The target is a protein of the nuclear transport factor 2 family from Kitasatospora, or possibly one domain of it.

Target sequence: MAHQDELSTVRAFVAAANRGDLAGLTAALAPDVRIDMAGAVQHGRDQVLRSFFVPWVVRVSGQYRETGIAHGEDGPTVFYRFETPTGLVEDLAYTYRVRAGAVVEIVGRFA

Its site combines a helical stretch carrying Phe52, Trp56, Arg59 and Val60 with strand residues such as Met37, Gln42, Leu88, Glu90 and Phe110, edged by loops.

The starting design is a 92-residue minibinder: EEFSERLKRAFRRNRRRIIKAILFLFGLDDEDEAEDIVERIFRAKDEKDLERRVRRIIDEYFDENGDDADEDEKDSLYKMTVGFVRHQIERA

Here is the predicted structure of the unmutated complex.
């Protein structure tokens, strides 16, 4: 089913992030991926990895724990508790667009 | 309720989390430095003052650290920081 395939892709992406798996992150993101986090936009897989996921997730050993899902016209929104070993705790909501088994867009916000 | 009172309530309710979030966003190791930044931000009088304070803090941070950050990096940190603060007001 299309929804199950989309969530599968999203969950593989997040699991790779949680493991600090750069090869897995690269495989899960489309080359032209876009992230919009609270209005801060980054475009292209290399930029998104280098400027968002590596410094703010992988390098700090950040962990996303899924807390909910909502489906909408724009794609699934997955809710997370994000934590780091240094004691950061934030609730986040990421709305994903998936195409051909890869994430093409993430719109994130504080939840 | 006045904007400044909403900020003060948000800070009182979630002080530790807010300090840790600023520590994280700015990539700081020093919690006292993060706390100073938080106190400067959360003393804002209105939304324009909040934006002005955050922009100034970011400019000072990059100037002090000798970093040659491009404008996109500064703008991303600005938007993330303001977005975070607005969320704290909504949460409180």
């Amino acid at each position: 089913m299309a929804h199950q395939d989309e969530l599968s892709t999203v969950r593989a992406f997040v699991a790779a992030a949680n493991r600090g798996d750069l090869a897995g992150l690269t495989a899960a993101l489309a080359p032209d991926v876009r992230i919009d986090m609270a209005g801060a936009v980054q475009h292209g897989r290399d930029q998104v990895l280098r400027s968002f996921f590596v410094p703010w997730v992988v390098r700090v050993s950040g962990q996303y724990r899924e807390t909910g899902i909502a489906h909408g016209e724009d794609g699934p929104t997955v809710f997370y508790r994000f934590e780091t070993p240094t004691g950061l705790v934030e609730d986040l909501a990421y709305t994903y667009r998936v195409r051909a088994g890869a994430v093409v867009e993430i719109v994130g916000r504080f939840a | 309720e006045e904007f400044s009172e909403r900020l003060k309530r948000a800070f009182r309710r979630n002080r530790r989390r807010i300090i840790k979030a600023i520590l994280f966003l700015f990539g700081l190791d020093d919690e006292d430095e993060a706390e100073d930044i938080v106190e400067r931000i959360f003393r804002a009088k209105d939304e324009k003052d909040l934006e002005r304070r955050v922009r100034r803090i970011i400019d000072e941070y990059f100037d002090e650290n000798g970093d040659d950050a491009d404008e996109d990096e500064k703008d991303s940190l600005y938007k993330m920081t303001v977005g975070f603060v607005r969320h704290q007001i909504e949460r409180a």

The binder's first helix lies against the target's Trp56 and Leu88, while its fourth reaches Met37, Ala40 and Phe110. All structures and binding effects here are computed, not measured, and may be mistaken. Each variant is built on and compared with the reference, meaning the best design so far. Replacements are always in the binder.

## Variant 1

Valine in place of Phe24 improves predicted affinity over the starting design. On the first helix, phenylalanine rests against the target's Trp56, Phe82 and Leu88, whereas valine meets Val60 and Leu88. The binder's Lys20 also gains contact with Leu88, and its Gly27 backbone hydrogen-bonds to the target's Arg59. The smaller side chain may let the helix settle better. This becomes the reference.

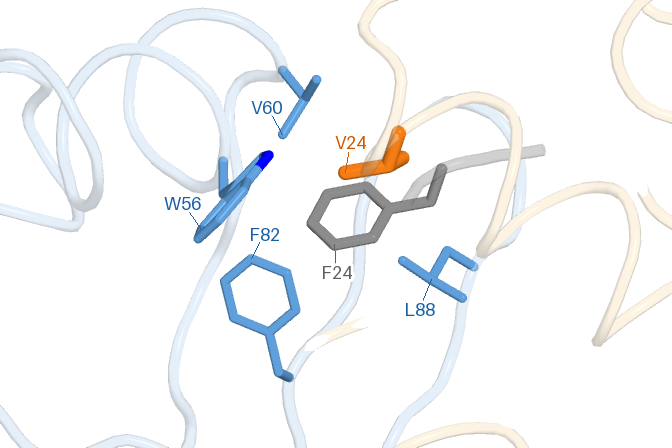
Valine (orange, new) in place of Phe24 (gray, old), with target residues Trp56, Val60, Phe82 and Leu88 in blue. Dashes in these pictures mark polar contacts in a single prediction; some don't hold up in repeat predictions, and the text doesn't count them.

## Variant 2

Arginine in place of Lys79 makes predicted binding no different. Both long, positive side chains lie from the fourth helix across the target's Gly39 and Ala40. A salt bridge appears between binder Asp29 and target Arg59, without evident benefit. Lysine stays.

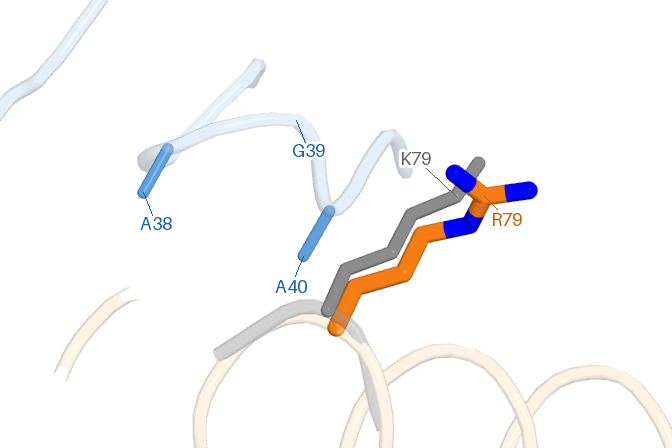
Arginine in place of Lys79, with the target's Ala38, Gly39 and Ala40.

## Variant 3

Per the model, aspartate in place of Ala21 with phenylalanine in place of Met80 probably impairs recognition severely. Alanine grazes the target's Leu88, and methionine nestles among Met37, Ala40, Phe52 and Trp56. The variant cannot be placed reliably on the target. A charge beside leucine or a crowding ring could be responsible, and neither is kept.

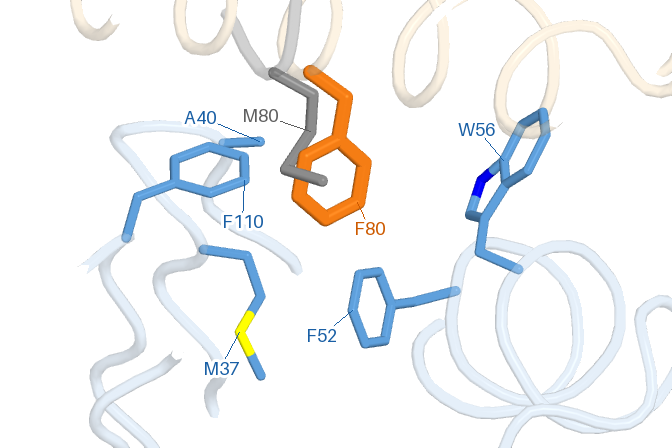
Phenylalanine in place of Met80, with the target's Met37, Ala40, Phe52, Trp56 and Phe110.

## Variant 4

Tyrosine in place of Lys20 with methionine in place of Val24 weakens predicted binding. Tyrosine keeps contact with the target's Gly87 and Leu88 but lacks lysine's hydrogen bond to the Thr86 backbone. Methionine adds contact with Trp56, while the bond from binder Gly27 to target Arg59 disappears. Either larger residue might disturb the first helix's fit, and the pair is dropped.

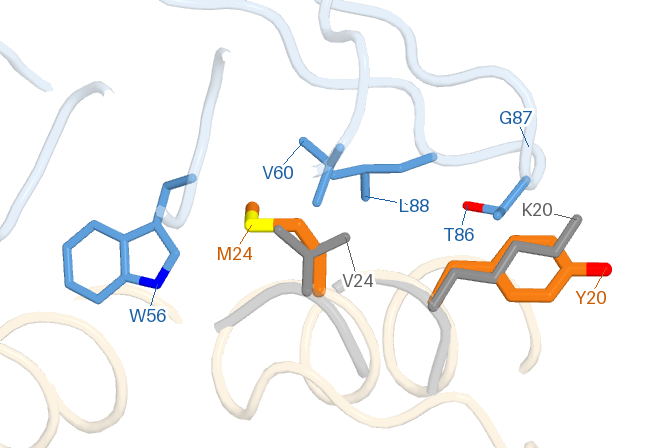
Tyrosine in place of Lys20 and methionine in place of Val24, with the target's Trp56, Val60, Thr86 and Leu88.

## Variant 5

The binder with isoleucine in place of Val24 and lysine in place of Leu25 is a far weaker predicted hit. In the reference, valine touches the target's Val60 and Leu88, while leucine leans on Trp56 and hydrogen-bonds to it through the backbone. No dependable bound structure emerges for the variant. Burying lysine's charge could be costly, though isoleucine may contribute. Both are discarded.

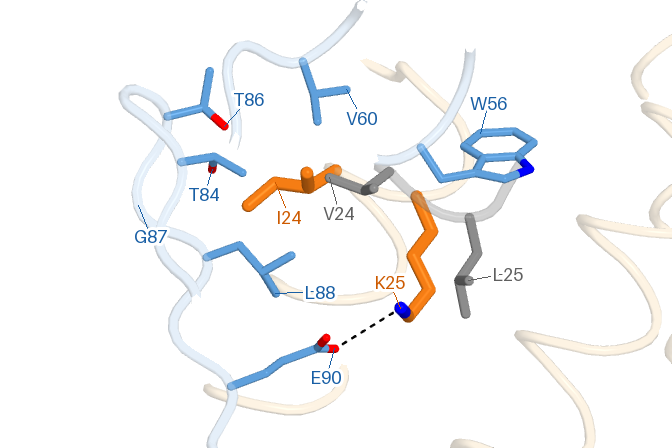
Isoleucine in place of Val24 and lysine in place of Leu25, with the target's Trp56, Val60, Leu88 and Glu90.

## Variant 6

With phenylalanine in place of Leu25, predicted affinity does not depart from the reference. The backbone hydrogen bond to the target's Trp56 survives, but the side-chain contact goes, and binder Met80 picks up target Phe110. The loss and gain may offset each other. Leucine remains.

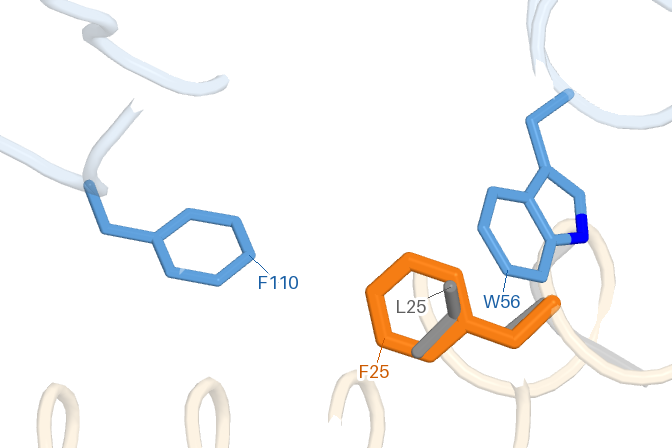
Phenylalanine in place of Leu25, with the target's Trp56 and Phe110.

## Variant 7

Leucine in place of Met80 with asparagine in place of Gly83 leaves modelled binding about the same. Leucine keeps the target's Trp56 and gains Phe110 but gives up Met37, Ala40 and Phe52. Asparagine hydrogen-bonds to the backbone of Ala38, which glycine only brushes. The new bond might compensate for thinner packing. Neither replacement is adopted.

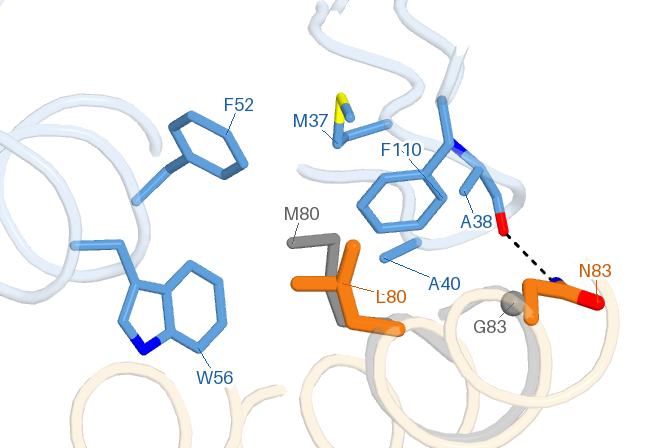
Leucine in place of Met80 and asparagine in place of Gly83, with the target's Met37, Ala38, Trp56 and Phe110.

## Variant 8

Phenylalanine in place of Met80, now alone, probably impairs recognition, according to the model. The ring trades the target's Ala40 for Ala38 and Phe110, and binder Asp70 gains a salt bridge to target Arg50, but binder Gly27 loses its bond to Arg59. A rigid ring may fit less comfortably than a flexible chain, despite touching more. Methionine stays. The decline is smaller than in variant 3, suggesting that Asp21 adds to the damage there.

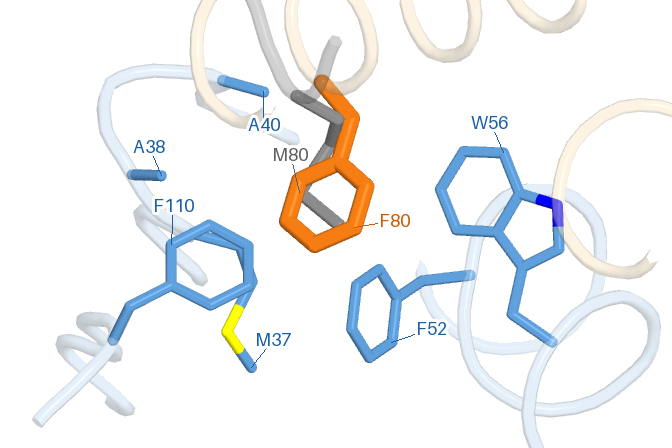
Phenylalanine in place of Met80, with the target's Met37, Ala38, Phe52, Trp56 and Phe110.

## Variant 9

Lysine in place of Arg91 has no appreciable effect on predicted binding. Near the end of the fourth helix, arginine only skims the target's Glu90, and lysine makes no lasting contact. With the charge preserved, there seems little to lose. Arginine is retained.

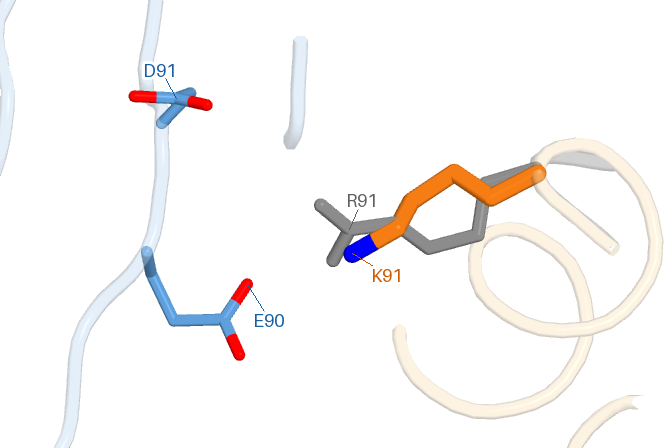
Lysine in place of Arg91, with the target's Glu90 and Asp91.

## Variant 10

The binder with asparagine in place of Asp72 is a stronger predicted hit. Early in the fourth helix, aspartate hardly reaches the target's Gln47, whereas asparagine hydrogen-bonds to Gln42. An amide can both donate and accept hydrogen bonds, and being neutral may also suit this edge of the site. This is the new reference.

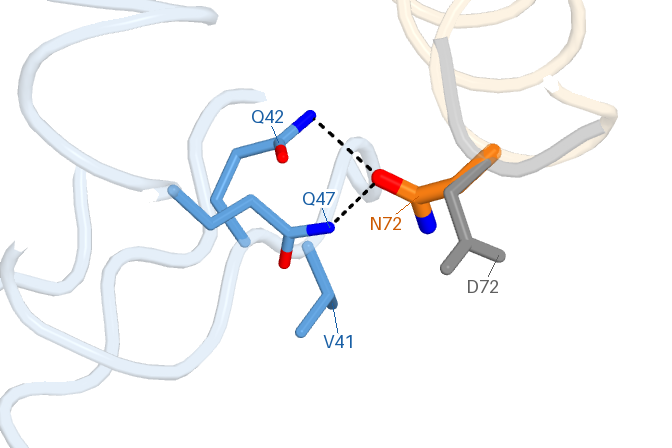
Asparagine in place of Asp72, with the target's Val41, Gln42 and Gln47.

## Variant 11

For valine in place of Leu77, predicted affinity matches the reference. Both residues, on the fourth helix, only brush the target's Trp56, so the position appears peripheral. A new salt bridge from binder Glu73 to target Arg50 brings no clear gain. Leucine stays.

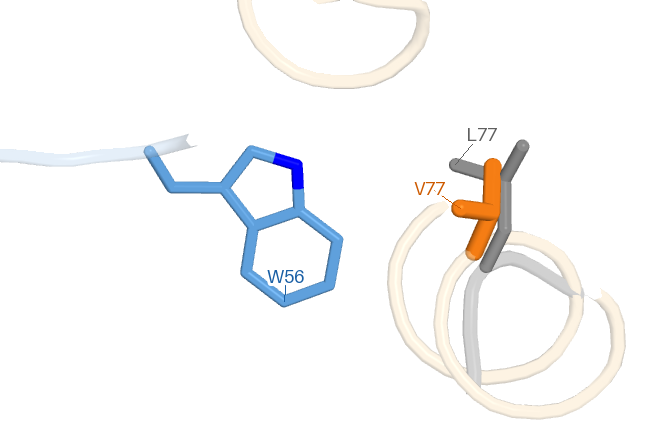
Valine in place of Leu77, with the target's Trp56.

## Variant 12

Tyrosine in place of Phe84 makes computed binding no different. Both rings reach from the fourth helix to the target's Glu90 and Phe110. The hydroxyl adds a hydrogen bond to Glu90, which binder Arg17 now also touches. That bond may merely repay the cost of displacing water. Phenylalanine remains.

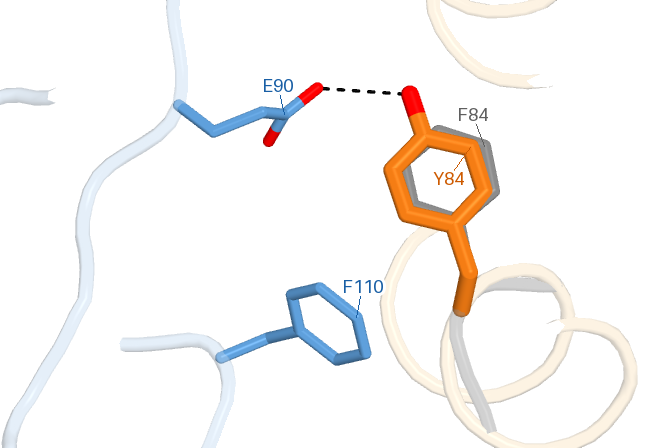
Tyrosine in place of Phe84, with the target's Glu90 and Phe110.

## Variant 13

Per the model, methionine in place of Ala21 with serine in place of Gly83 probably enhances recognition. Methionine extends over the target's Leu88 and Glu90, where alanine only grazes Leu88. Glycine just skims Phe110, while serine hydrogen-bonds to the Ala38 backbone. Both plausibly fill spare room, but their contributions cannot be separated. The pair enters the reference.

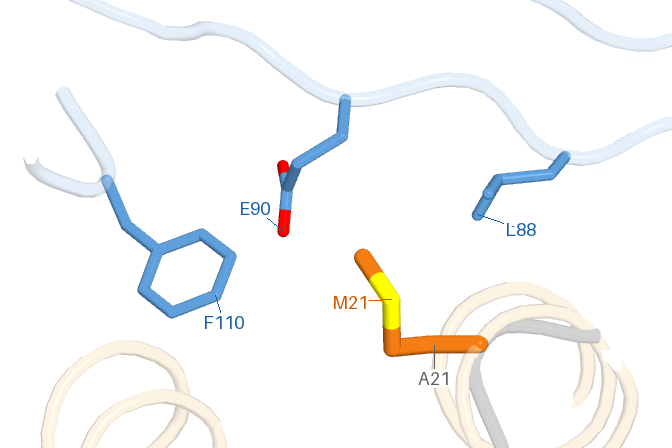
Methionine in place of Ala21, with the target's Leu88, Glu90 and Phe110.

## Variant 14

Phenylalanine in place of Arg91 weakens predicted binding. In the current reference, arginine forms a salt bridge with the target's Glu90. The ring cannot replace it and makes only glancing contact with Ala111. Given the earlier tolerance of lysine, positive charge seems to be what suits this spot. Arginine stays.

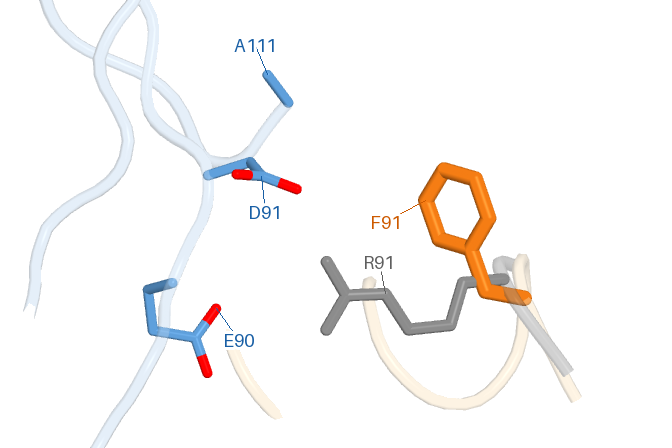
Phenylalanine in place of Arg91, with the target's Glu90, Asp91 and Ala111.

## Variant 15

The binder with phenylalanine in place of Arg16 is predicted to be a comparable hit. Neither side chain on the first helix holds a persistent contact with the target, which likely explains why such different chemistry matters so little. The replacement is not kept.

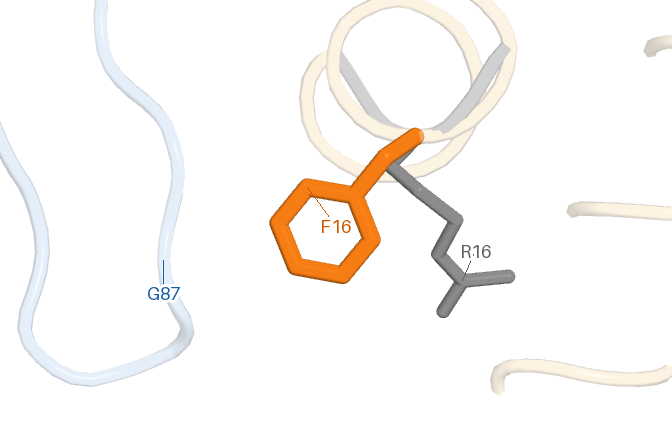
Phenylalanine in place of Arg16, with the target's Gly87.

## Variant 16

Tyrosine in place of Phe84, tried on the updated reference, again leaves predicted affinity level. Phenylalanine now contacts only the target's Phe110. Tyrosine adds packing and a hydrogen bond with Glu90, and binder Arg17 gains packing there too, yet these extras bring no net benefit. Phenylalanine is retained.

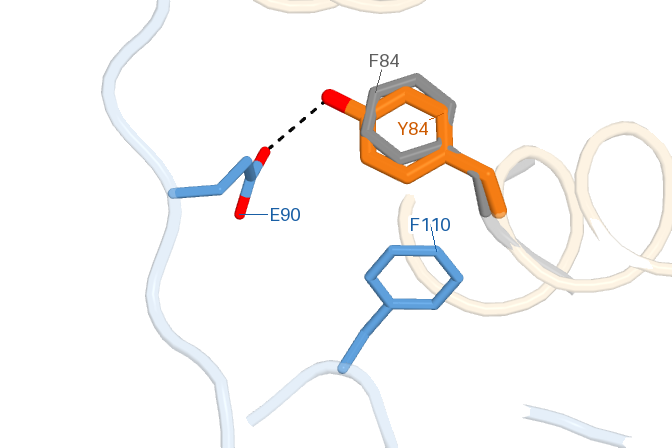
Tyrosine in place of Phe84, beside the target's Glu90 and Phe110.

## Variant 17

Threonine in place of Lys79 makes predicted binding neither stronger nor weaker. It covers the target's Gly39 and Ala40 just as lysine and arginine do, so neither length nor charge appears necessary. The reference is unchanged.

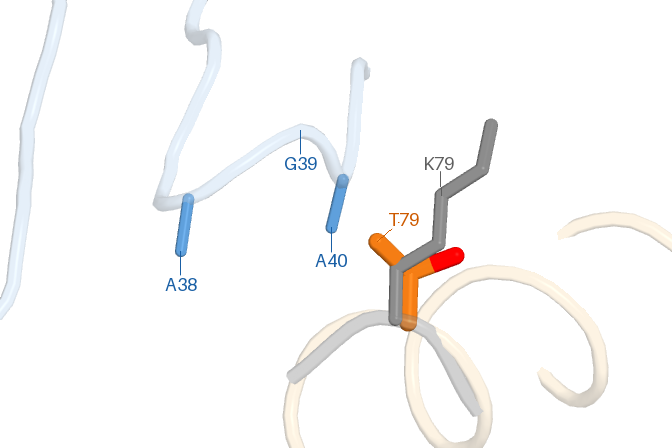
Threonine in place of Lys79, with the target's Ala38, Gly39 and Ala40.

## Variant 18

In the model, tyrosine in place of Leu25 probably impairs recognition severely. It keeps both of leucine's interactions with the target's Trp56 and adds a hydrogen bond to Glu90, while binder Asp70 pairs with target Arg50. However, binder Met21 loses Leu88 and Glu90, and binder Val24 loses the Trp56 contact it has in this reference. Since phenylalanine is tolerated on an earlier reference, the hydroxyl, or crowding with the newer Met21, may be responsible. Leucine stays.

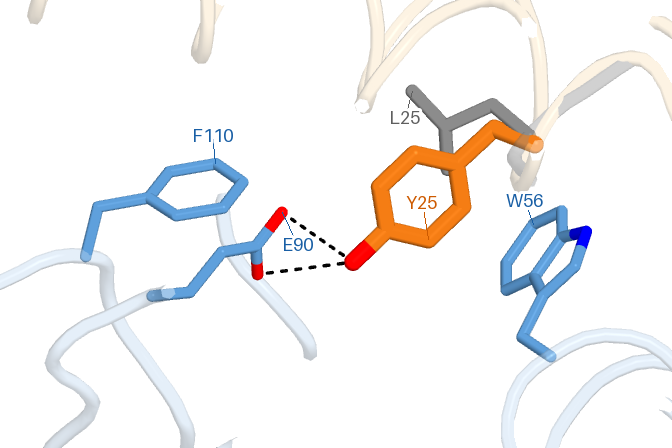
Tyrosine in place of Leu25, with the target's Trp56, Glu90 and Phe110.

## Variant 19

Isoleucine in place of Met80 with phenylalanine in place of His87 has no clear effect on predicted binding. Isoleucine preserves contact with the target's Met37, Ala40 and Trp56. Phenylalanine, like histidine, sits against Phe110 and Ala111, but cannot hydrogen-bond to the Ala111 backbone. Binder Gly27 also loses its bond to target Arg59, so neither bond seems indispensable. The pair is not adopted.

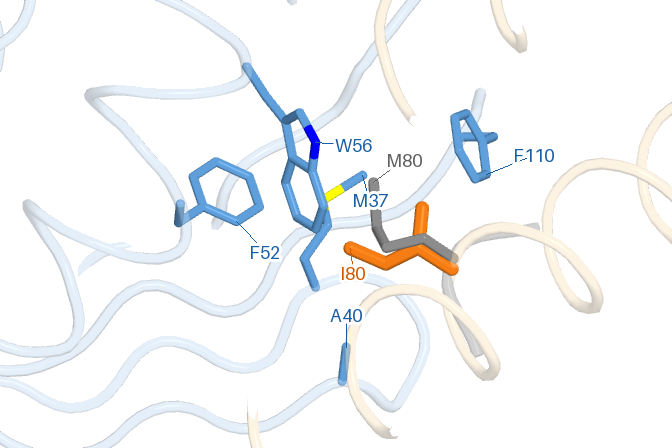
Isoleucine in place of Met80, with the target's Met37, Ala40, Phe52, Trp56 and Phe110.

## What the target wants

The best design overall is variant 13, carrying Met21, Val24, Asn72 and Ser83: EEFSERLKRAFRRNRRRIIKMILVLFGLDDEDEAEDIVERIFRAKDEKDLERRVRRIIDEYFDENGDDADENEKDSLYKMTVSFVRHQIERA

Its interface is modelled with confidence, and it is predicted to bind far better than the start.

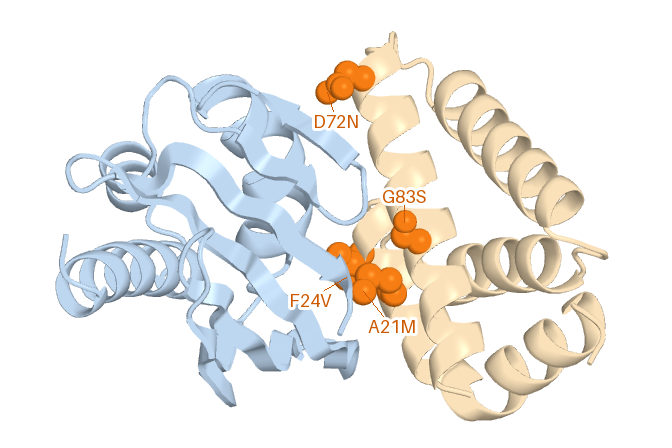
The whole final complex, with the target pale blue, the binder pale orange and side chains differing from the start as orange spheres.

The predictions favor a hydrophobic core of well-fitted side chains. On the binder's first helix, that means compact valine at 24 and leucine at 25 against the target's Trp56, with Met21 over Leu88. On the fourth, it means a nonaromatic hydrophobic residue at 80, facing Met37, Ala40 and Trp56, and rings at 84 and 87 against Phe110.

Around this core, they favor matched polar partners. Binder Lys20 and Ser83 bond to the target backbone at Thr86 and Ala38, though serine's benefit is seen only together with Met21. Binder Arg17 and Arg91 pair with target Glu90, and binder Gly27 and Asp29 engage target Arg59. Asparagine is preferred to aspartate at 72, although in the final model it is binder Ser76 that bonds to target Gln42. Binder positions 16, 77 and 79 tolerate the replacements tried.

The predictions argue against phenylalanine at 24, 80 or 91, tyrosine at 25 and, less certainly, charges at 21 or 25. Extra hydrogen bonds and salt bridges often bring no predicted gain, and are best avoided when they cost packing in the core.